Designing an antibody Fv against a protostome CHCH domain-containing protein

The site on this CHCH domain-containing protein from Protostomia poses a mixed chemical problem. It is largely helical, with aromatic and aliphatic side chains lying among acids and bases, so an antibody has to cover nonpolar surface while accommodating charges of both signs.

Target sequence: MASPSHHNRTTKSMEDDDEDELDRVELMLKRAGCLELHYKVQECMAEHNDWRKCQQALKDFKECFNVAKKEDTQ

Starting Fv: VH: QVQLQQPGADLVRPGVSVKLSCKASGYTSIDDQMNWVKQRPGQGLEWIGMILPSIGVIRLSQKFKDKATLTVDKSSSTAYMQLSSPTSEDSAVYYCARAHLFLKYFDYWGQGTLVTVSA VL: DIVLTQSPASLTVSLGQRATISCRASKSVLRRGIDWFEWYQQKPGQPPKLLIYRASVLQSGIPARFSGSGSRTDFTLTINPVEADDVATYYCQQTVSSTITFGGGTKLEIK

Predicted starting complex, target first:
């Protein structure tokens, strides 16, 4: 049987499409260095469905975002 | 229990901007998103945009970016949507809807304000 | 924008039967292992009500005869058994994109 010689799946940069589909809020948070902390809040909320159990994740995100915002305005 | 209170109706003359309100009460947070949704009579749901007060972010759909302005009065927990230069095509029910934190789905909705723009 | 195509546009079923409503997205709604996809029920004169979030998670207070399935681009809302209170229009929604969109709706009627 012939080997699979033409299955180059990555020539059109398929591996980058997920990053190109970030929304404007996510792009802003990525530039601020806070996108992973944003996702940690989302993941905590998805797991627990209770904001009271996610206060540390939210605090970490807000601290990151407040520092990034302050540096942009200086 | 979260409640979103909207006036039931607003009669609007063409070209006269109208400002719709949505007052939140109950377990609400400045980290919640307030979304606005349009529904013309007998038609489907159309997302207008959202405001996230805690980080000062506003997103509007492309269709509404020159039609709608979103604001929040944090002290009264009231979100507002202003429709500029209304026409008969703006006659619809306008809902506000909450997304809790960054979850993006709408778990609480206002009862809607029926906006009627006279021809 | 991600286009959501619901089918059928209307559906008539007998009480006690199964109703199946489909929604297809023009792009995948899966991000970081989560399908950012919802189902809403709307009765005349009322706002929409959340039934299912993240494709398959039943919202609190919604009867277990509602269920959601699917991933990425193809999603199904199942109502089994259908009861008289289920007469409504059902909408799908995606929230993966920066522009939130809804499907066109499916009217459910009881014969």
């Amino acid at each position: 049987m012939a080997s699979p010689s033409h299955h180059n799946r990555t020539t059109k940069s398929m591996e980058d499409d997920d990053e190109d589909e970030l929304d404007r809020v996510e792009l802003m948070l990525k530039r601020a260095g806070c996108l992973e902390l944003h996702y940690k809040v989302q993941e905590c909320m998805a797991e627990h469905n209770d904001w009271r159990k996610c206060q540390q994740a939210l605090k970490d995100f807000k601290e990151c975002f407040n520092v990034a915002k302050k540096e942009d305005t200086q | 229990q979260v409640q979103l209170q909207q006036p039931g109706a607003d009669l609007v003359r063409p070209g006269v901007s109208v400002k719709l309100s949505c007052k939140a009460s109950g377990y609400t947070s400045i980290d919640d998103q307030m979304n606005w949704v349009k529904q013309r009579p007998g038609q489907g749901l159309e997302w207008i945009g959202m405001i996230l007060p805690s980080i000062g972010v506003i997103r509007l759909s492309q269709k509404f970016k020159d039609k709608a302005t979103l604001t929040v009065d944090k002290s009264s927990s009231t979100a507002y949507m202003q429709l500029s230069s209304p026409t008969s095509e703006d006659s619809a029910v306008y809902y506000c809807a909450r997304a809790h934190l960054f979850l993006k789905y709408f778990d609480y909705w206002g009862q809607g304000t029926l906006v009627t723009v006279s021809a | 924008d991600i286009v959501l195509t619901q089918s059928p546009a209307s559906l008539t079923v007998s009480l006690g039967q199964r109703a199946t409503i489909s929604c297809r997205a023009s792009k995948s709604v899966l991000r970081r292992g989560i399908d950012w996809f919802e189902w809403y029920q709307q009765k005349p004169g009322q706002p929409p009500k959340l039934l299912i979030y993240r494709a398959s998670v039943l919202q609190s207070g919604i009867p277990a005869r509602f269920s959601g399935s699917g991933s990425r681009t193809d999603f199904t809302l199942t109502i089994n058994p259908v009861e008289a209170d289920d007469v409504a229009t059902y909408y799908c929604q995606q929230t993966v994109s920066s522009t939130i969109t809804f499907g066109g709706g499916t009217k459910l009627e009881i014969k």

Residues are numbered sequentially along each chain, not by an antibody scheme. All structures and effects on binding are a prediction model's presumably reasonable guesses, not measurements. Each variant is built on and compared with the reference, the best design so far, initially the starting Fv.

The first variant combines heavy-chain F102->V and Y105->N in CDR-H3. F102 lies against target H38, V41, Q42 and F61, with a backbone hydrogen bond to Q42, while Y105 grazes target N49. Predicted binding is about the same, and the reference stays. The pose shifts and the F61 and N49 contacts go, but valine keeps the others, which may suffice in this arrangement.

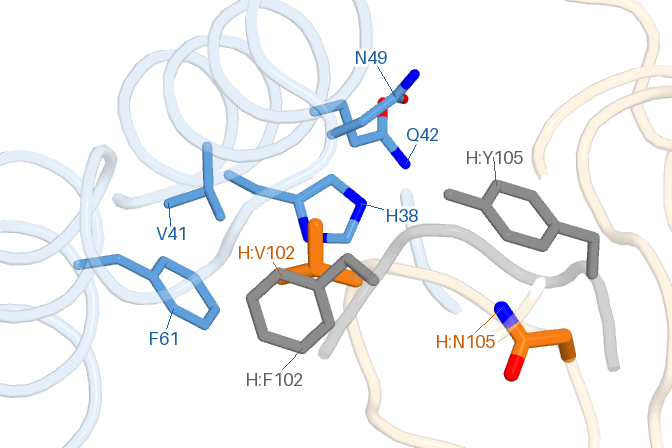
Heavy-chain F102->V and Y105->N near target H38, V41, Q42, N49 and F61, with old side chains gray, new ones orange and target residues blue. Throughout, dashed lines are the polar contacts of just the one model drawn; the text follows the consensus of the predictions, so the two can differ.

Light-chain R31->K alters a CDR-L1 arginine that hydrogen-bonds to the backbone of target E21 and forms a salt bridge with target E26. The variant is predicted to bind more tightly and becomes the reference. Lysine keeps only the backbone bond, but the pose moves and light-chain R32 gains a hydrogen bond to target Q42. The benefit may come from this repositioning more than from lysine itself.

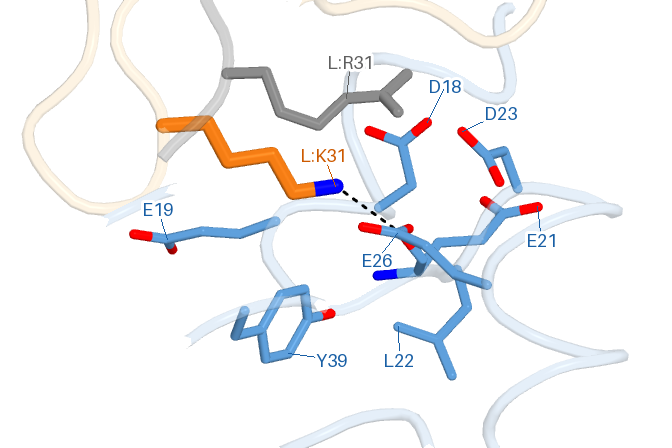
Light-chain R31->K near target E21, D23 and E26.

Heavy-chain D31->F comes next, with light-chain K31->R and V57->T. In the reference, D31 has no steady partner, K31 bonds to the target E21 backbone, and V57 brushes target N49. The modelled interaction gets much stronger, and all three substitutions are carried forward. In another shifted pose, F31 packs against target F61, K62 and F65, R31 regains the bridge to E26, and T57 remains peripheral. Covering aromatic surface with a ring is a plausible source of the gain, although no variant isolates it.

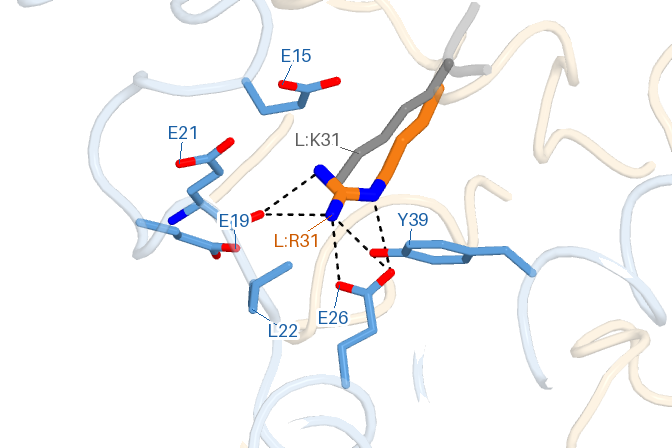
Light-chain K31->R near target E21, E26 and Y39.

Heavy-chain F102->S replaces a ring that now reaches target W51 and L58 as well as H38, V41, Q42 and F61. This is predicted to destabilize the complex and is not kept. Serine hydrogen-bonds to H38 and retains V41 and the backbone bond to Q42, but loses W51, L58 and F61. A small polar group apparently cannot make up for that nonpolar coverage.

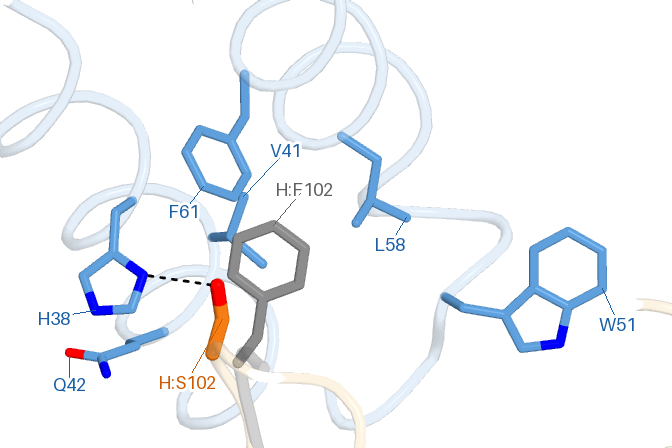
Heavy-chain F102->S among target H38, V41, Q42, W51, L58 and F61.

Heavy-chain L52->V, H100->N and L101->M change residues that rest, respectively, on target V25, on W51, and on H38 and F61. The combination is inferior by the score. V52 hardly reaches V25, N100 has no lasting contact, and M101 keeps only F61. Heavy-chain F102 and L103 also leave target W51, suggesting a general loosening that cannot be assigned to one substitution.

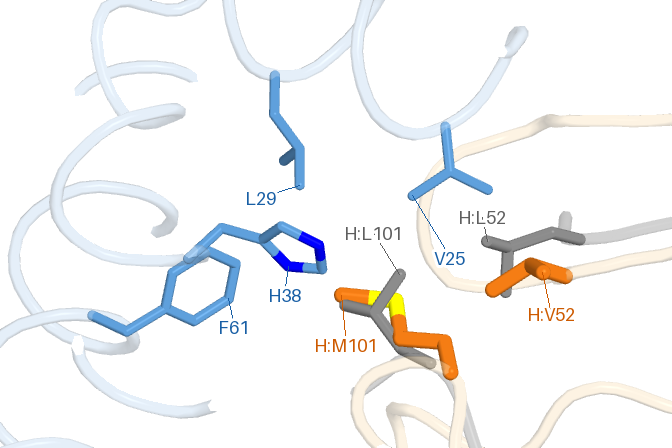
Heavy-chain L101->M and L52->V with target V25, L29, H38 and F61.

Light-chain Y53->A removes a framework ring that lies against target N49 and hydrogen-bonds to it. The score is essentially unchanged, so tyrosine stays. Alanine makes no steady contact, but light-chain T57 moves against N49 and may compensate.

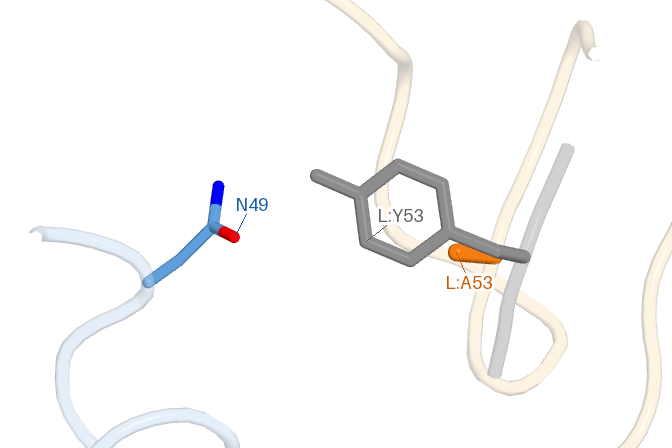
Light-chain Y53->A beside target N49.

Another variant joins heavy-chain S54->L, F102->S and L103->D. S54 skims target F65, F102 covers the patch from target H38 to F61, and L103 sits on target M45 and W51. It is predicted to bind far more weakly. L54 finds no partner, while S102 and D103 are left with glancing contacts. F102->S is unfavorable alone, and a carboxylate beside methionine and tryptophan probably adds to the cost.

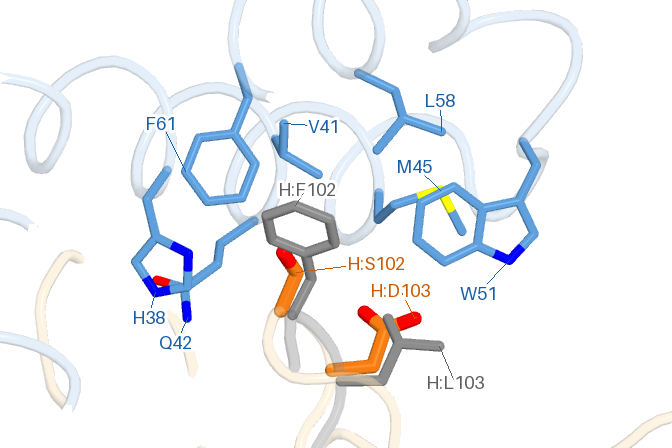
Heavy-chain F102->S and L103->D with target H38, V41, Q42, M45, W51 and F61.

Light-chain I34->V, T57->S and T99->I are tried together. I34 packs against target A46, T57 is at the fringe of target N49, and T99 has no regular contact. The modelled interaction gets much weaker. V34 scarcely reaches A46, the other two positions gain nothing, and heavy-chain H100, F102 and L103 all lose target W51. That distant loss may matter, but the small local changes do not explain it.

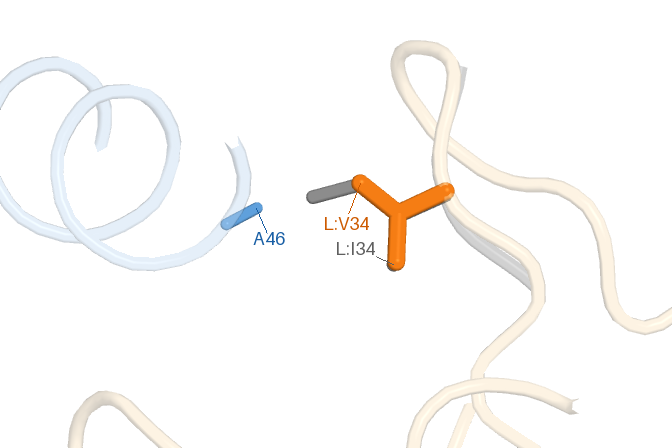
Light-chain I34->V beside target A46, with the old binder laid onto the new pose.

Heavy-chain I58->L accompanies light-chain R31->K and S98->P. I58 lightly touches target R24, R31 engages target E21 and E26, and S98 rests on target D23. Predicted affinity holds about level, and the reference stands. L58 makes a backbone hydrogen bond to R24, K31 keeps only the E26 bridge, and P98 stays on D23. Heavy-chain R59 loses its packing on R24, so gains and losses may cancel.

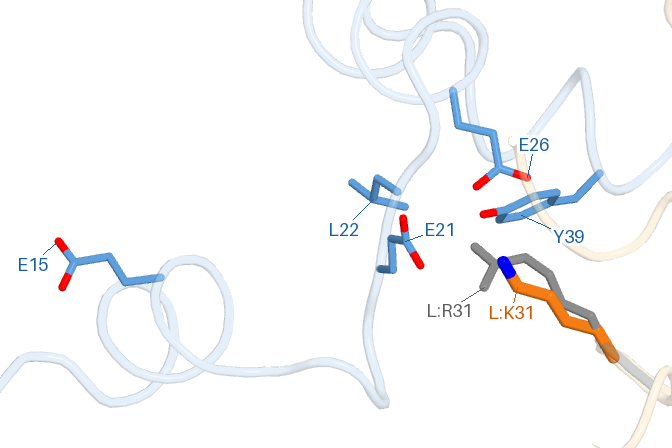
Light-chain R31->K with target E21, L22 and E26.

Heavy-chain I30->E and H100->N alter a residue at the edge of target F65 and one lying on target W51. The pair is predicted to stabilize the complex and enters the reference. E30 packs against F65 and forms a salt bridge with target K69, while N100 only grazes W51. Heavy-chain F31, S54 and I55 gain contacts with target L58, F65 and K69, respectively. Glutamate seems suited here, offering methylenes to the ring and charge to the lysine, though its effect is not separated from that of N100.

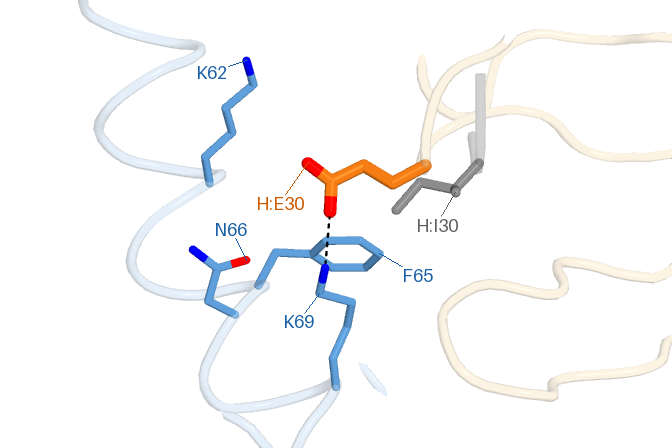
Heavy-chain I30->E near target K62, F65, N66 and K69.

Heavy-chain F102->L changes the ring contacting target H38, V41, Q42, W51, L58 and F61. The variant is predicted to bind more weakly. Leucine keeps the backbone bond but no longer packs on Q42 or L58, so being nonpolar seems insufficient in this pose. The earlier tolerance of valine comes from a different pose, with a second substitution present.

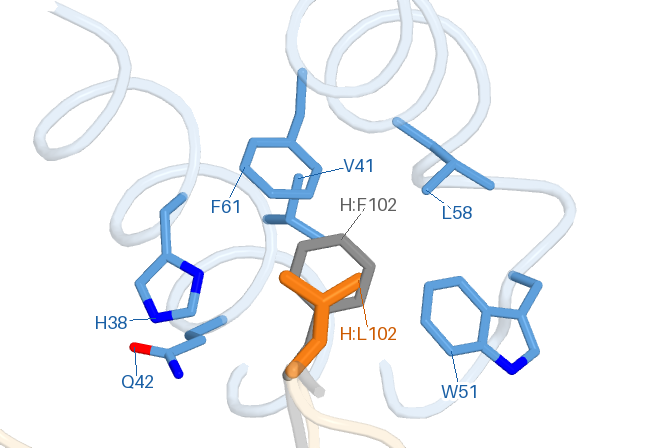
Heavy-chain F102->L among target H38, V41, Q42, W51, L58 and F61.

Light-chain Y53->N again replaces the tyrosine that packs and hydrogen-bonds at target N49. The modelled interaction gets weaker. Asparagine does not engage the target, and heavy-chain F31 and L103 lose target L58 and W51, respectively. Since alanine is tolerated in an earlier reference, these wider changes may count for more than the lost N49 contact.

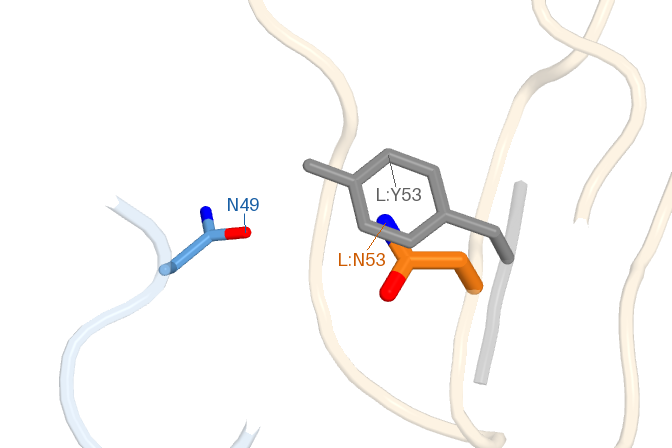
Light-chain Y53->N beside target N49.

Heavy-chain S54->H enlarges a CDR-H2 residue that now sits against target F65. It is predicted to destabilize the complex greatly. Histidine makes no stable contact, heavy-chain E30 and F31 both lose F65, and the bridge from E30 to target K69 breaks. There is probably too little room for a large side chain, consistent with leucine also finding no contact here.

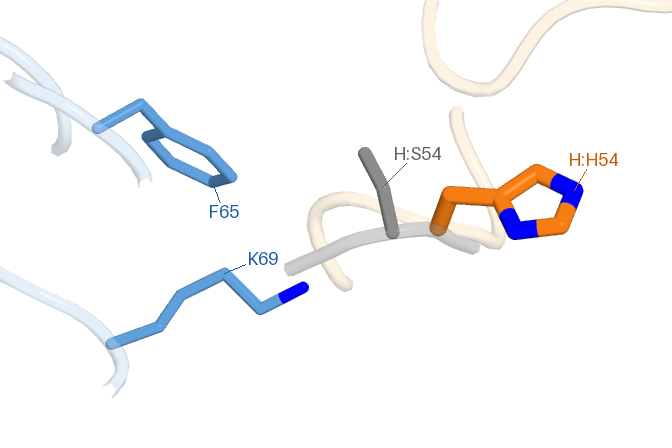
Heavy-chain S54->H near target F65 and K69.

Heavy-chain I55->R and G56->D are combined with light-chain R31->K. I55 contacts target M28, F65 and K69, G56 skirts target D72 and Q74, and R31 pairs with target E26. The variant is roughly equal by the score and is not adopted. R55 keeps the packing and adds target A68, a hydrogen bond to the F65 backbone and a salt bridge with D72. D56 has no partner and K31 loses its bridge, perhaps offsetting those additions.

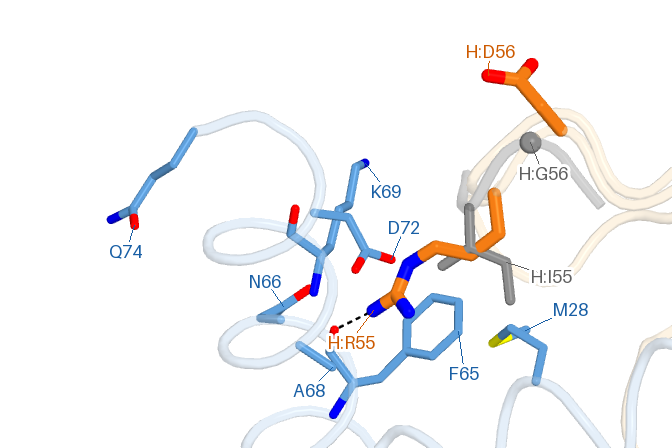
Heavy-chain I55->R and G56->D with target M28, F65, A68, K69, D72 and Q74.

Heavy-chain F31->S, I58->T and R59->E follow. F31 covers target L58, F61, K62 and F65, the I58 backbone bonds to target R24, and R59 lies along target D23 and R24, pairing with D23. This variant is inferior by the score. T58 keeps the backbone bond and E59 forms a bridge to R24 instead, but S31 loses contact, and heavy-chain E30 and S54 come off F65. With one ion pair exchanged for another, the missing ring is the likelier cause.

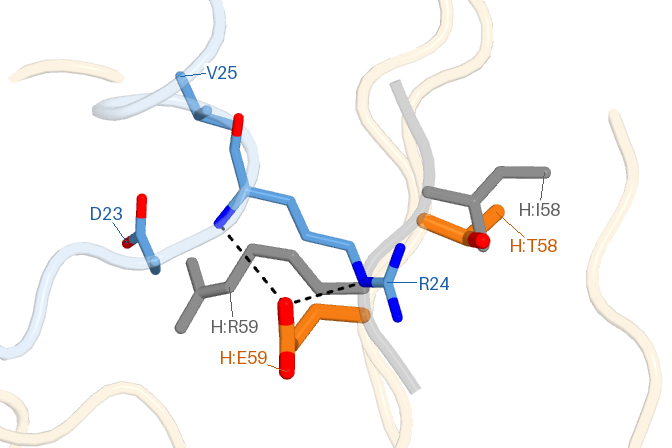
Heavy-chain R59->E and I58->T with target D23, R24 and V25.

Heavy-chain L52->Y changes a leucine resting on target V25. Predicted binding hardly moves, and leucine is retained. Tyrosine keeps V25 and also reaches target F65, which may already be adequately covered by neighboring residues.

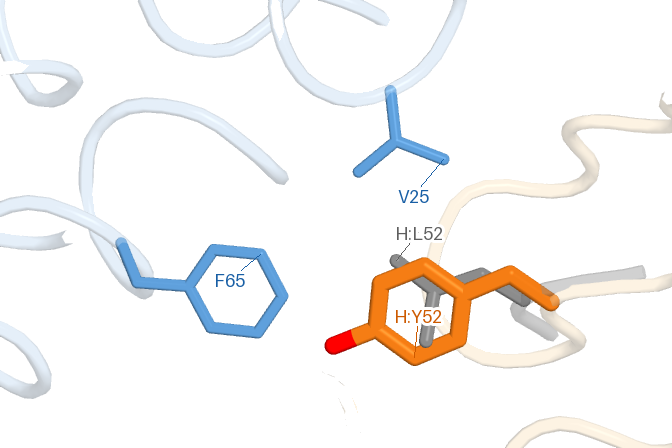
Heavy-chain L52->Y with target V25 and F65.

Light-chain Y53->R and S98->A alter the residues lying on target N49 and D23, respectively. Together they are predicted to bind more weakly. A98 stays on D23, and R53 hydrogen-bonds to N49 without packing against it. Heavy-chain F102 and L103 lose target W51, again suggesting that light-chain changes can unsettle CDR-H3.

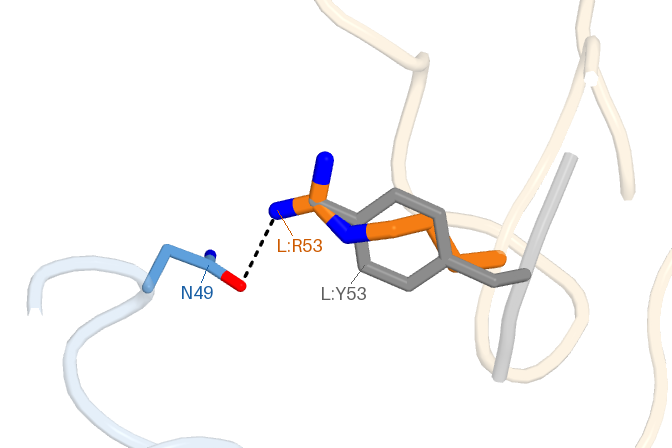
Light-chain Y53->R beside target N49.

Heavy-chain I55->R is tried alone, replacing the isoleucine on target M28, F65 and K69. The modelled interaction is about as strong as before, and isoleucine stays. Arginine adds target A68 and a bridge to D72, while heavy-chain L52 and F102 lose packing on target V25 and Q42, respectively. Those losses, or the cost of desolvating the charges, may absorb any benefit.

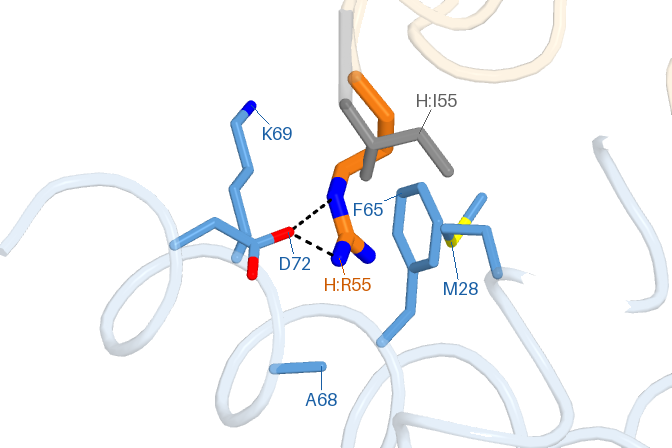
Heavy-chain I55->R with target M28, F65, A68, K69 and D72.

The best design overall carries heavy-chain I30->E, D31->F and H100->N and light-chain V57->T. It is far superior to the start by the score, and its interface is predicted with confidence.

Final Fv: VH: QVQLQQPGADLVRPGVSVKLSCKASGYTSEFDQMNWVKQRPGQGLEWIGMILPSIGVIRLSQKFKDKATLTVDKSSSTAYMQLSSPTSEDSAVYYCARANLFLKYFDYWGQGTLVTVSA VL: DIVLTQSPASLTVSLGQRATISCRASKSVLRRGIDWFEWYQQKPGQPPKLLIYRASTLQSGIPARFSGSGSRTDFTLTINPVEADDVATYYCQQTVSSTITFGGGTKLEIK

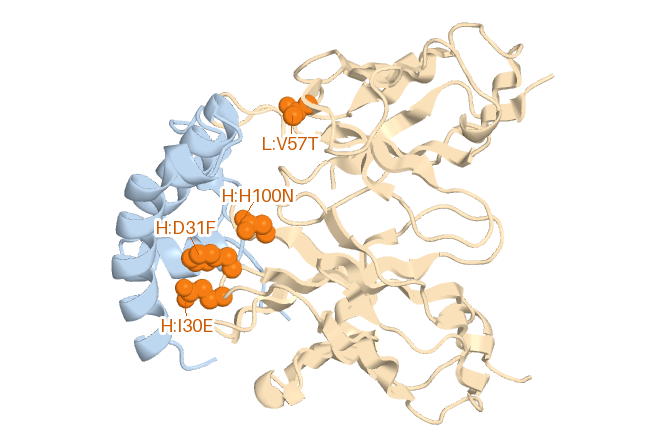
The final complex, with the target pale blue, the binder pale orange and side chains that differ from the start as orange spheres.

The predictions favor a binder that covers two adjoining, largely nonpolar patches. Phenylalanine at heavy-chain 102, flanked by leucines, suits target H38, V41, M45, W51, L58 and F61. Another phenylalanine at heavy-chain 31, with a small residue at 54, suits the surface around target F61 and F65. Around these, the preferred design places glutamate at heavy-chain 30 against target K69, and arginines at heavy-chain 59 and light-chain 31 and 32 against target D23, E26 and E43. Lysine can also serve at light-chain 31, and heavy-chain 52 and 55 accept larger residues without predicted gain.

The predictions argue against serine or leucine at heavy-chain 102, bulk at heavy-chain 54, and asparagine at light-chain 53. Evidence from combined substitutions also cautions against an acid at heavy-chain 103 and against shortening light-chain I34. Above all, they favor keeping the packing on target W51 and F65, whose loss repeatedly accompanies weaker predicted binding.